Researcher: The target is the Co-chaperone DjlA N-terminal domain-containing protein from Minwuia.

Target sequence: MALKMSPHSALVHVMVLTACADKELAEQEIILMSEMIRILPAFRGYDLDDLSADSESCLGYLEKEEGLEELMRDVADALPPRLAETAYALACDVAAADGEASQPELQVLMIIRQSLGVGRLPAAAIERGSRARMMAI

Starting minibinder: NVEENVEEIIKESREDRKNGKGKLSKNRIILHIAKWYIKQDPSEETIEEIREYVEELIANGEDVEMAKKLLKIVEEAEEEKEEEEENQ

In silico complex, binder last:
Amino acid sequence: MALKMSPHSALVHVMVLTACADKELAEQEIILMSEMIRILPAFRGYDLDDLSADSESCLGYLEKEEGLEELMRDVADALPPRLAETAYALACDVAAADGEASQPELQVLMIIRQSLGVGRLPAAAIERGSRARMMAI
Amino acid sequence: NVEENVEEIIKESREDRKNGKGKLSKNRIILHIAKWYIKQDPSEETIEEIREYVEELIANGEDVEMAKKLLKIVEEAEEEKEEEEENQ
């Protein structure tokens, strides 16, 4: 049985899954995730040098037949329930980073919300907040 | 509806490939999304759309291993729908 991922790594896996939903993981998305990791309190203590390994780990799940189910199970097991909304908020921010979310990104967000047990009203509030935060002038 | 969204994603993927914009990772994510929802008791129309997509990927040599495994799940879903009709 593999070692349980850390809460930090679980958050990174959620961000990478969302970034890859309708395109290859691009340099711009890695830069965005790096900046979010540097700034956000949820990542205090996370070694940014691990971002590449955690990204490769997430992509490795997606290579497997049951990879999405295994990934969401392992993420849910790794996150304290109080961080479920944090994980969803990070996914929404990644999806919104370059404009409106694509249909594959929206479906991945719905899967993340369902897997982590984020209710409809909190999810809507988080989505609205993310949209407001990511608006360009 | 989530089933309508899966059909839309498949149509978008086909268009991207025709325009030369498709990515192998996009096909794999769509296969994962389709697999997630095919287990949610989808309509016959959704099952047919997923079958066509999977067969197209296999014919084009794209993500063949994963597509073949999903095709097996599609066949199981089709059998369940046939049994439901026979019992009604």
């Amino acid at each position: 049985m593999a070692l349980k991922m850390s809460p930090h790594s679980a958050l990174v896996h959620v961000m990478v899954l969302t970034a890859c939903a309708d395109k290859e993981l691009a340099e711009q998305e890695i830069i965005l995730m790096s900046e979010m990791i540097r700034i956000l309190p949820a990542f205090r203590g996370y070694d940014l040098d691990d971002l590449s390994a955690d990204s490769e780990s997430c992509l490795g799940y997606l290579e497997k037949e049951e990879g999405l189910e295994e990934l969401m199970r392992d993420v849910a097991d790794a996150l304290p329930p109080r961080l479920a909304e944090t994980a969803y908020a990070l996914a929404c921010d990644v999806a919104a980073a370059d404009g409106e979310a694509s249909q594959p990104e929206l479906q991945v967000l719905m899967i993340i919300r369902q897997s982590l047990g984020v209710g409809r009203l909190p999810a809507a509030a988080i989505e609205r907040g993310s949209r407001a935060r990511m608006m360009a002038i | 509806n989530v089933e309508e969204n899966v059909e839309e994603i498949i149509k978008e993927s086909r268009e991207d490939r025709k325009n030369g914009k498709g990515k192998l990772s996009k096909n794999r994510i769509i296969l994962h999304i389709a697999k997630w929802y095919i287990k949610q008791d989808p309509s016959e129309e959704t099952i047919e759309e997923i079958r066509e997509y999977v067969e197209e990927l296999i014919a084009n040599g794209e993500d063949v291993e994963m597509a073949k495994k999903l095709l097996k799940i599609v066949e199981e879903a089709e059998e369940e729908k046939e049994e439901e009709e026979e019992n009604q």

Modeller: All structures and outcomes here come from computation, and none is a measurement of affinity.

Researcher: The first mutant is E8N+R28E. What do the binder's Glu8 and Arg28 touch?

Modeller: No contacts can be assigned, because the starting design has no reliable placement on the target. The predicted effect is negative. The mutant's placement is also uncertain, so the structure offers no explanation.

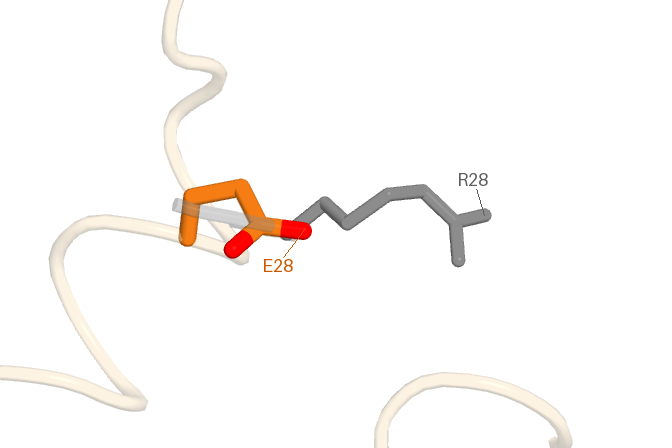
R28E, with the old binder overlaid on the new pose and no target residue near enough to draw; close-ups show old side chains in gray, new ones in orange and target residues in blue. The close-ups each come from a single predicted structure, whose polar contacts are dashed; the text counts only contacts that most of the models share.

Researcher: What about E8K+I9V, in the first helix, where the original contacts are likewise unknown?

Modeller: The score is essentially unchanged. Reversing one charge and shortening its neighbour leaves the docking unresolved, so the starting design remains the baseline.

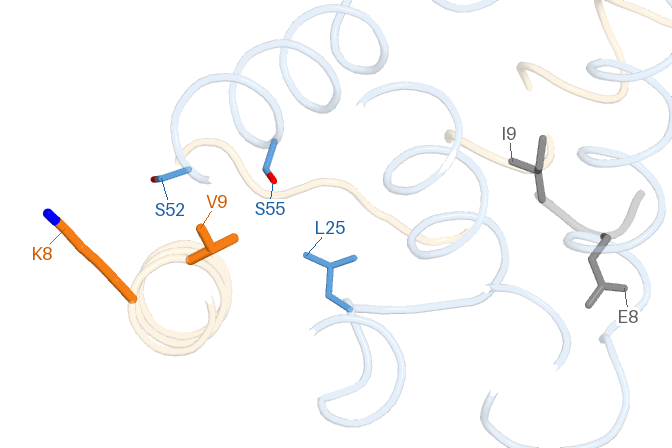
E8K+I9V near target Leu25, Ser52 and Ser55, with the old binder overlaid on the new pose.

Researcher: And I9V+K35R+M66F, in helices one, two and four of that unplaced binder?

Modeller: The modelled interface improves, and this becomes the baseline. Binder Arg35 lies against target Glu65, hydrogen-bonds to its backbone and forms a salt bridge with target Glu66. Binder Phe66 meets target Lys64 and Glu65, while Val9 has no consistent partner. Arginine's ability to donate several hydrogen bonds plausibly suits this acidic loop, though no substitution is isolated.

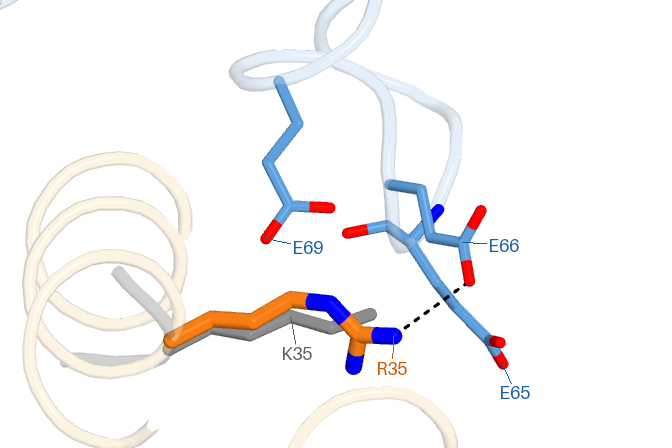
K35R beside target Glu65, Glu66 and Glu69.

Researcher: In E3Q+I30W, binder Glu3 has no regular contact and Ile30 rests on target Pro104. What does the larger side chain do?

Modeller: The predicted effect is neutral, and the baseline stays. Trp30 reaches target Gln103 and Gln107 as well as Pro104, Gln3 stays free, and the binder shifts, adding contacts through its first helix. More contact evidently need not mean a better fit.

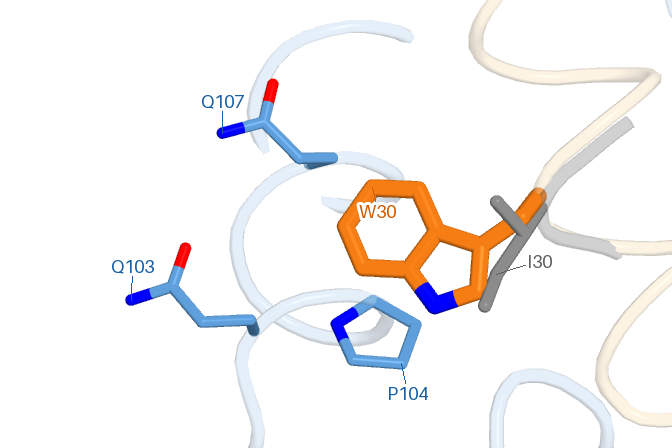
I30W with target Gln103, Pro104 and Gln107.

Researcher: Next is E7D+I33R+Y37V. Binder Glu7 is unengaged, Ile33 contacts target Pro104 and Gln107, and Tyr37 hydrogen-bonds to Gln107 and leans on Ile111.

Modeller: This is expected to reduce affinity sharply, and the binder loses its defined position. Arginine brings charge to a largely nonpolar contact, and valine lacks tyrosine's reach and hydroxyl. Either could be responsible.

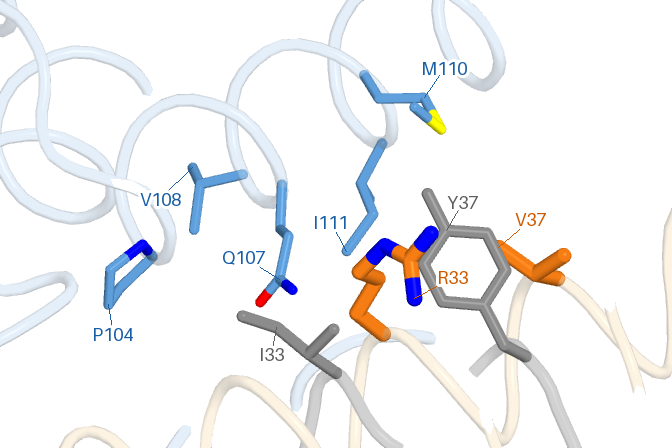
I33R+Y37V near target Pro104, Gln107, Val108, Met110 and Ile111.

Researcher: Suppose those two residues facing the target's Gln107 helix both become histidine, I33H+Y37H?

Modeller: The mutant is far inferior by the score, with no dependable docking. Histidine is more polar than isoleucine and shorter than tyrosine, so it may replace neither well. Their separate contributions remain unknown.

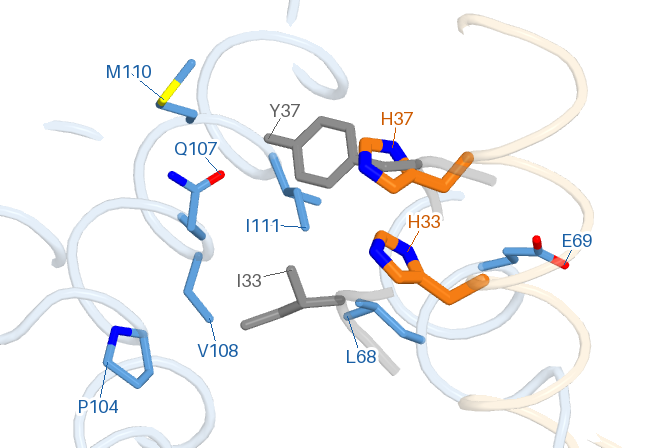
I33H+Y37H overlaid on the baseline pose, near target Leu68, Pro104, Gln107 and Ile111.

Researcher: How does V2N+L24F+R35Y fare? Binder Val2 has no fixed partner, Leu24 touches target Leu59 and Leu62, and Arg35 holds the acidic loop.

Modeller: The modelled interface deteriorates severely, leaving no trustworthy pose. Tyrosine cannot form arginine's salt bridge, which is a likely cost, although the bulkier Phe24 may also interfere.

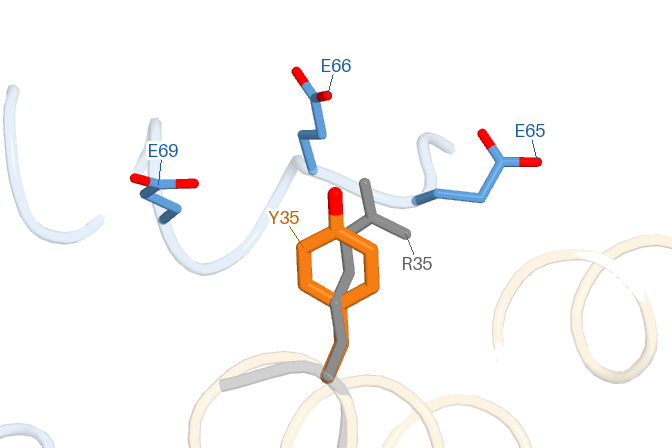
R35Y beside target Glu65, Glu66 and Glu69.

Researcher: Consider E7V+Q40N. Binder Glu7 makes no lasting contact, and Gln40 only grazes target Gln114.

Modeller: The predicted effect is negative. Val7 finds target Ile30, but the shorter Asn40 has no partner and the binder moves. Despite some new contacts, its Ile29, Trp36 and Tyr37 part from target Cys20, Glu69 and Ile111, respectively. The shift may trade useful contacts along helix two for poorer ones.

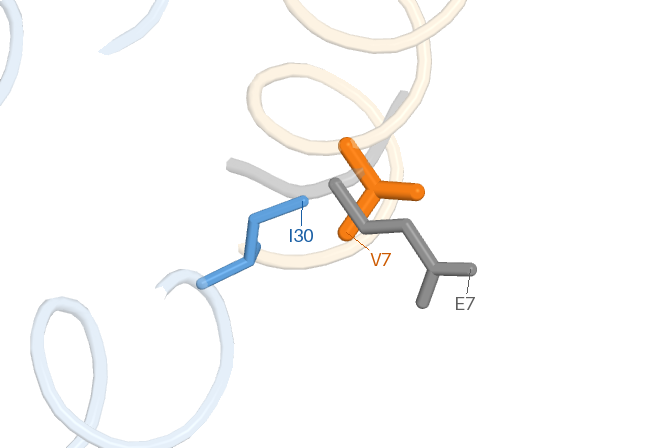
E7V next to target Ile30.

Researcher: What of E3L+F66V? Binder Glu3 is free, and Phe66 sits against target Lys64 and Glu65.

Modeller: Predicted affinity falls steeply, and the placement becomes uncertain. Valine's branching next to the backbone may weaken helix four, or Leu3 may encourage a competing orientation. The contacts cannot settle this.

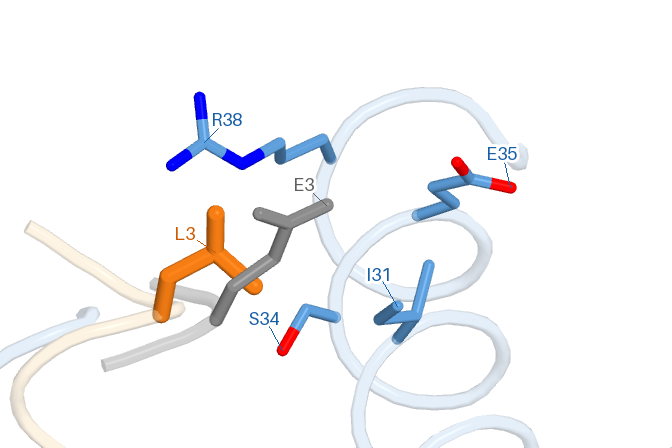
E3L near target Ile31, Ser34, Glu35 and Arg38.

Researcher: E7I+F66K replaces that same phenylalanine by the target's loop, along with the binder's unpartnered Glu7. What follows?

Modeller: The score stays about level, so the baseline is retained. Lys66 has no stable contact, while Ile7 meets target Glu27 and Ile30. Binder Glu3 gains a hydrogen bond to target Ser34 and a salt bridge with Arg38, but binder Ile29 leaves target Cys20. Gains may offset losses, and Phe66 appears dispensable in this combination.

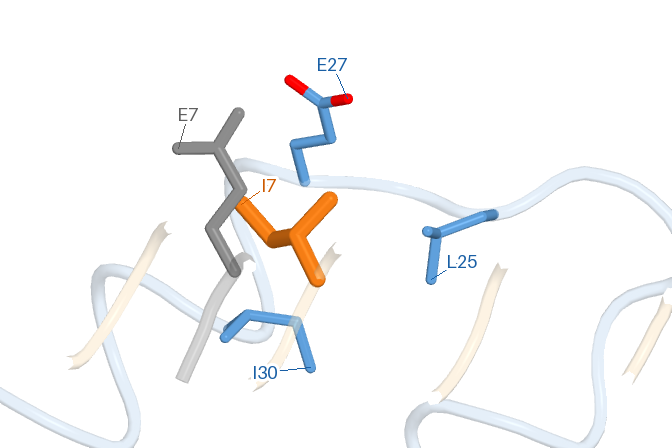
E7I with target Leu25, Glu27 and Ile30.

Researcher: Then comes R35H+W36L. Binder Arg35 engages target Glu65 and Glu66, while Trp36 spans Leu68, Glu69, Met72 and Ile111.

Modeller: The predicted effect is strongly negative, and no clear binding mode survives. Histidine is short and mostly uncharged, and leucine covers much less surface than tryptophan. Two neighbouring anchors are probably weakened together.

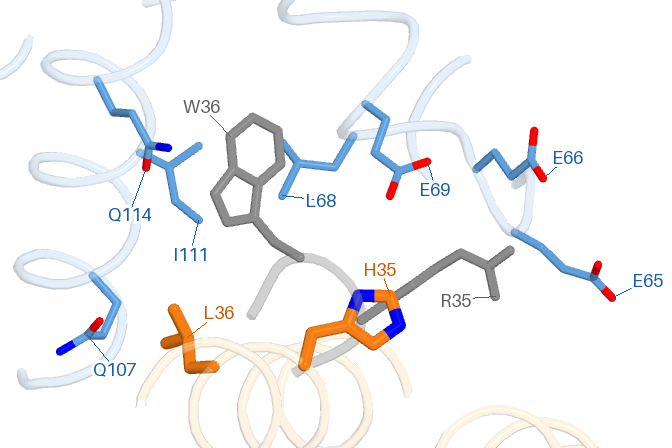
R35H+W36L overlaid on the baseline pose, near target Glu65, Glu66, Leu68, Glu69 and Ile111.

Researcher: With I29M+D63L, binder Ile29 starts against target Cys20 and Ala21, and Asp63 is in a loop with no regular target contact. What happens?

Modeller: The mutant is superior by the score and takes over as the baseline. Met29 keeps target Ala21 and reaches Leu17 and Val108, while Leu63 stays unengaged. The pose adjusts, bringing binder Glu8 against target Gln103. Methionine's flexible length plausibly suits this hydrophobic patch, though an indirect effect of Leu63 is possible.

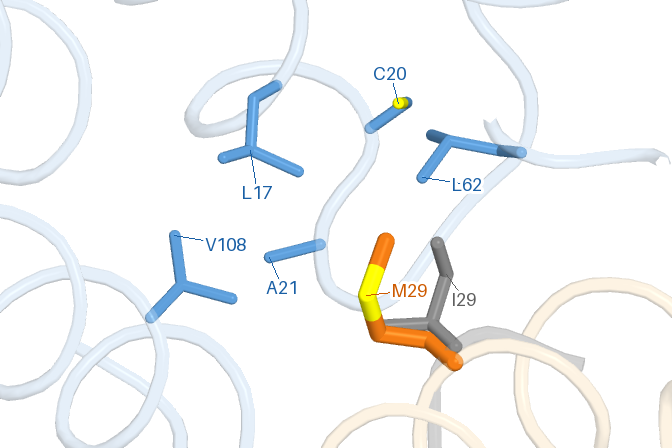
I29M among target Leu17, Cys20, Ala21, Leu62 and Val108.

Researcher: How about N5L+E12Y+I33F? Binder Asn5 now touches target Gln107, Glu12 touches Gln103, and Ile33 contacts Pro104 and Gln107.

Modeller: The modelled interface deteriorates badly. Phe33 adds target Val108 and Ile111, but the pose changes, with Leu5 moving to target Leu48 and Leu51, and Tyr12 to Leu59. Binder Val9 loses target Pro104, and Arg35 no longer lies along target Glu65. The larger hydrophobic groups seem to draw the first helix away from its site.

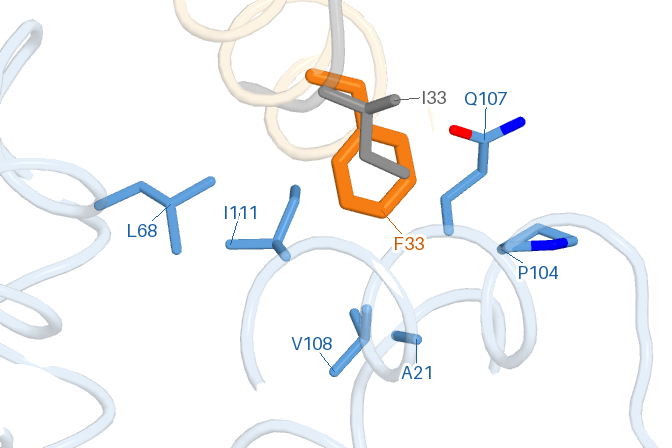
I33F near target Ala21, Leu68, Pro104, Gln107, Val108 and Ile111.

Researcher: And E12D+I33T+F66M? The binder's originals contact target Gln103, the Pro104 and Gln107 pair, and Glu65, respectively.

Modeller: A large reduction in affinity is expected. Asp12 loses its contact, Thr33 touches only target Ile111, and Met66 keeps target Glu65. Binder Lys39 also leaves target Glu69. The shorter side chains at 12 and 33 may loosen the hold around target Pro104.

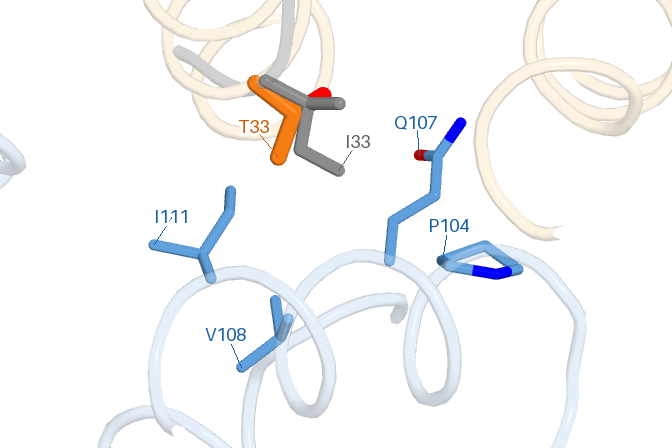
I33T with target Pro104, Gln107, Val108 and Ile111.

Researcher: Take K26G+M29Q+R35E. Binder Lys26 lies against target Asp22 and Pro104, Met29 occupies the hydrophobic patch, and Arg35 now pairs with both Glu66 and Glu69.

Modeller: This is much inferior by the score and cannot be placed reliably. Glycine removes a side chain, glutamine puts a polar group on a nonpolar surface, and glutamate faces like charges. Any of these could contribute.

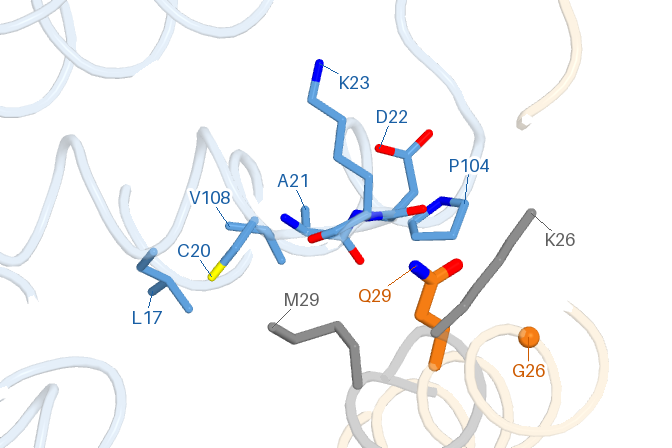
K26G+M29Q overlaid on the baseline pose, near target Leu17, Ala21, Asp22, Pro104 and Val108.

Researcher: What does N5A+E65P do? Binder Asn5 contacts target Gln107, and the binder's Glu65, in helix four, sits close to the target's own Glu65.

Modeller: It is expected to enhance affinity and becomes the baseline. Ala5 preserves the Gln107 contact, while Pro65 just brushes target Glu65. Relief of charge repulsion is a likely reason, and proline is often tolerated near a helix's start. Alanine may also help by stabilising helix one.

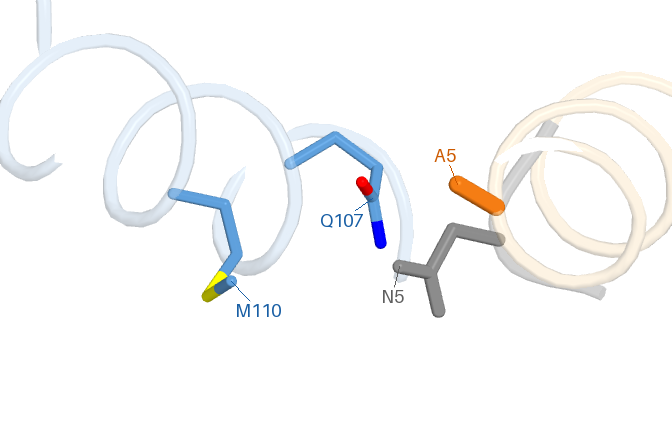
N5A beside target Gln107 and Met110.

Researcher: In N19A+K26Q, binder Asn19 has no consistent partner, and Lys26 meets target Asp22 and Pro104. How does it compare?

Modeller: The predicted effect is heavily negative. Ala19 remains unengaged, and Gln26 only skims those two target residues. Lysine's length and positive charge probably suit the spot by Asp22, though Asn19 could matter to the binder's fold.

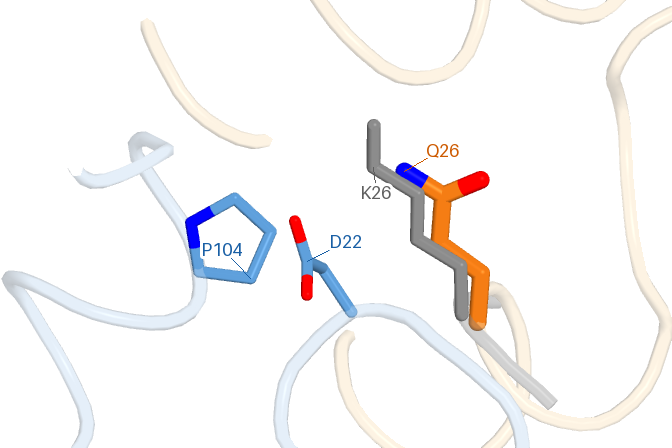
K26Q with target Asp22 and Pro104.

Researcher: What about K69R+K72E? Binder Lys69 rests against target Glu65, while Lys72 has no sustained contact.

Modeller: The modelled interface deteriorates greatly, even though Arg69 keeps the contact and adds a salt bridge to target Glu65. Glu72 finds no partner, and binder Trp36 loses a hydrogen bond to target Gln114. Extra negative charge might be unwelcome on a binder facing an acidic loop, but the contacts do not fully explain the drop.

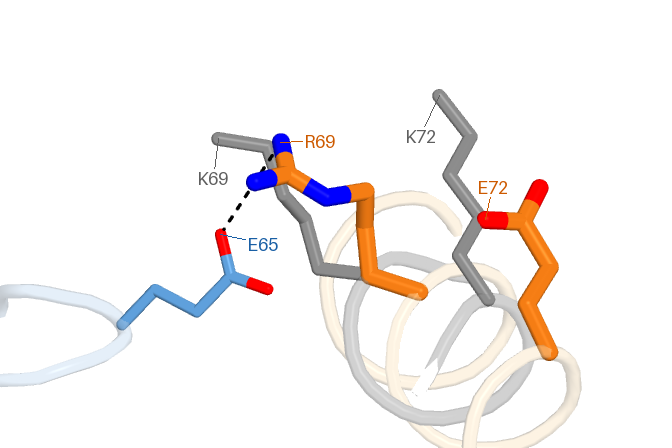
K69R+K72E with target Glu65.

Researcher: Which design is best overall?

Modeller: The one carrying N5A+I9V+I29M+K35R+D63L+E65P+M66F. It is far superior to the start by the score, and its interface is predicted with confidence.

Final sequence: NVEEAVEEVIKESREDRKNGKGKLSKNRMILHIARWYIKQDPSEETIEEIREYVEELIANGELVPFAKKLLKIVEEAEEEKEEEEENQ

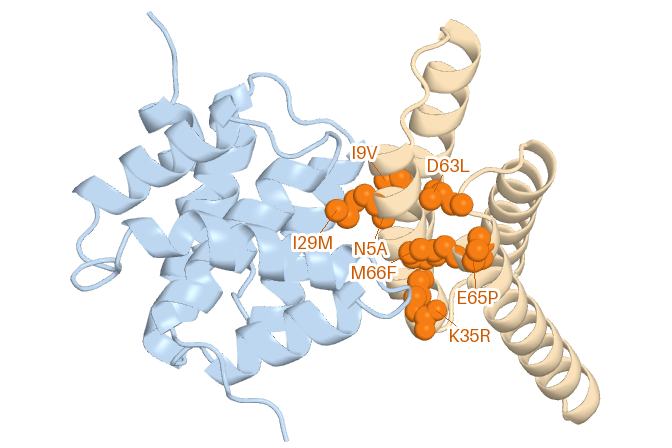
The final complex, with the target pale blue, the binder pale orange and side chains that differ from the start as orange spheres.

Researcher: What does this target want from a binder?

Modeller: The predictions favor an interface carried by helix two, with hydrophobic contacts flanked by positive charges. They favor a flexible, nonpolar methionine at binder position 29 for target Leu17, Ala21 and Val108, and isoleucine at 33 against Pro104 and Gln107. Binder Trp36 supplies a broad ring across target Leu68, Met72 and Ile111. Hydrogen bonds run from binder Trp36 and Gln40 to target Gln114, from Tyr37 to Gln107, and from His32 to the Leu62 backbone.

Long, positive side chains suit the acidic edges: binder Lys26 by target Asp22, and binder Arg35 and Lys39 at the stretch containing target Glu65, Glu66 and Glu69. In helix one, compact Ala5 and Val9, together with Glu8 and Glu12, cover the target's Gln103 to Gln107 region.

The predictions argue against acidic residues facing the target's glutamates, bulky hydrophobic groups at binder positions 5 and 12, and replacing Lys26, Ile33, Arg35, Trp36 or Tyr37 with the alternatives tried. Every mutant combines substitutions, so these individual preferences remain inferences.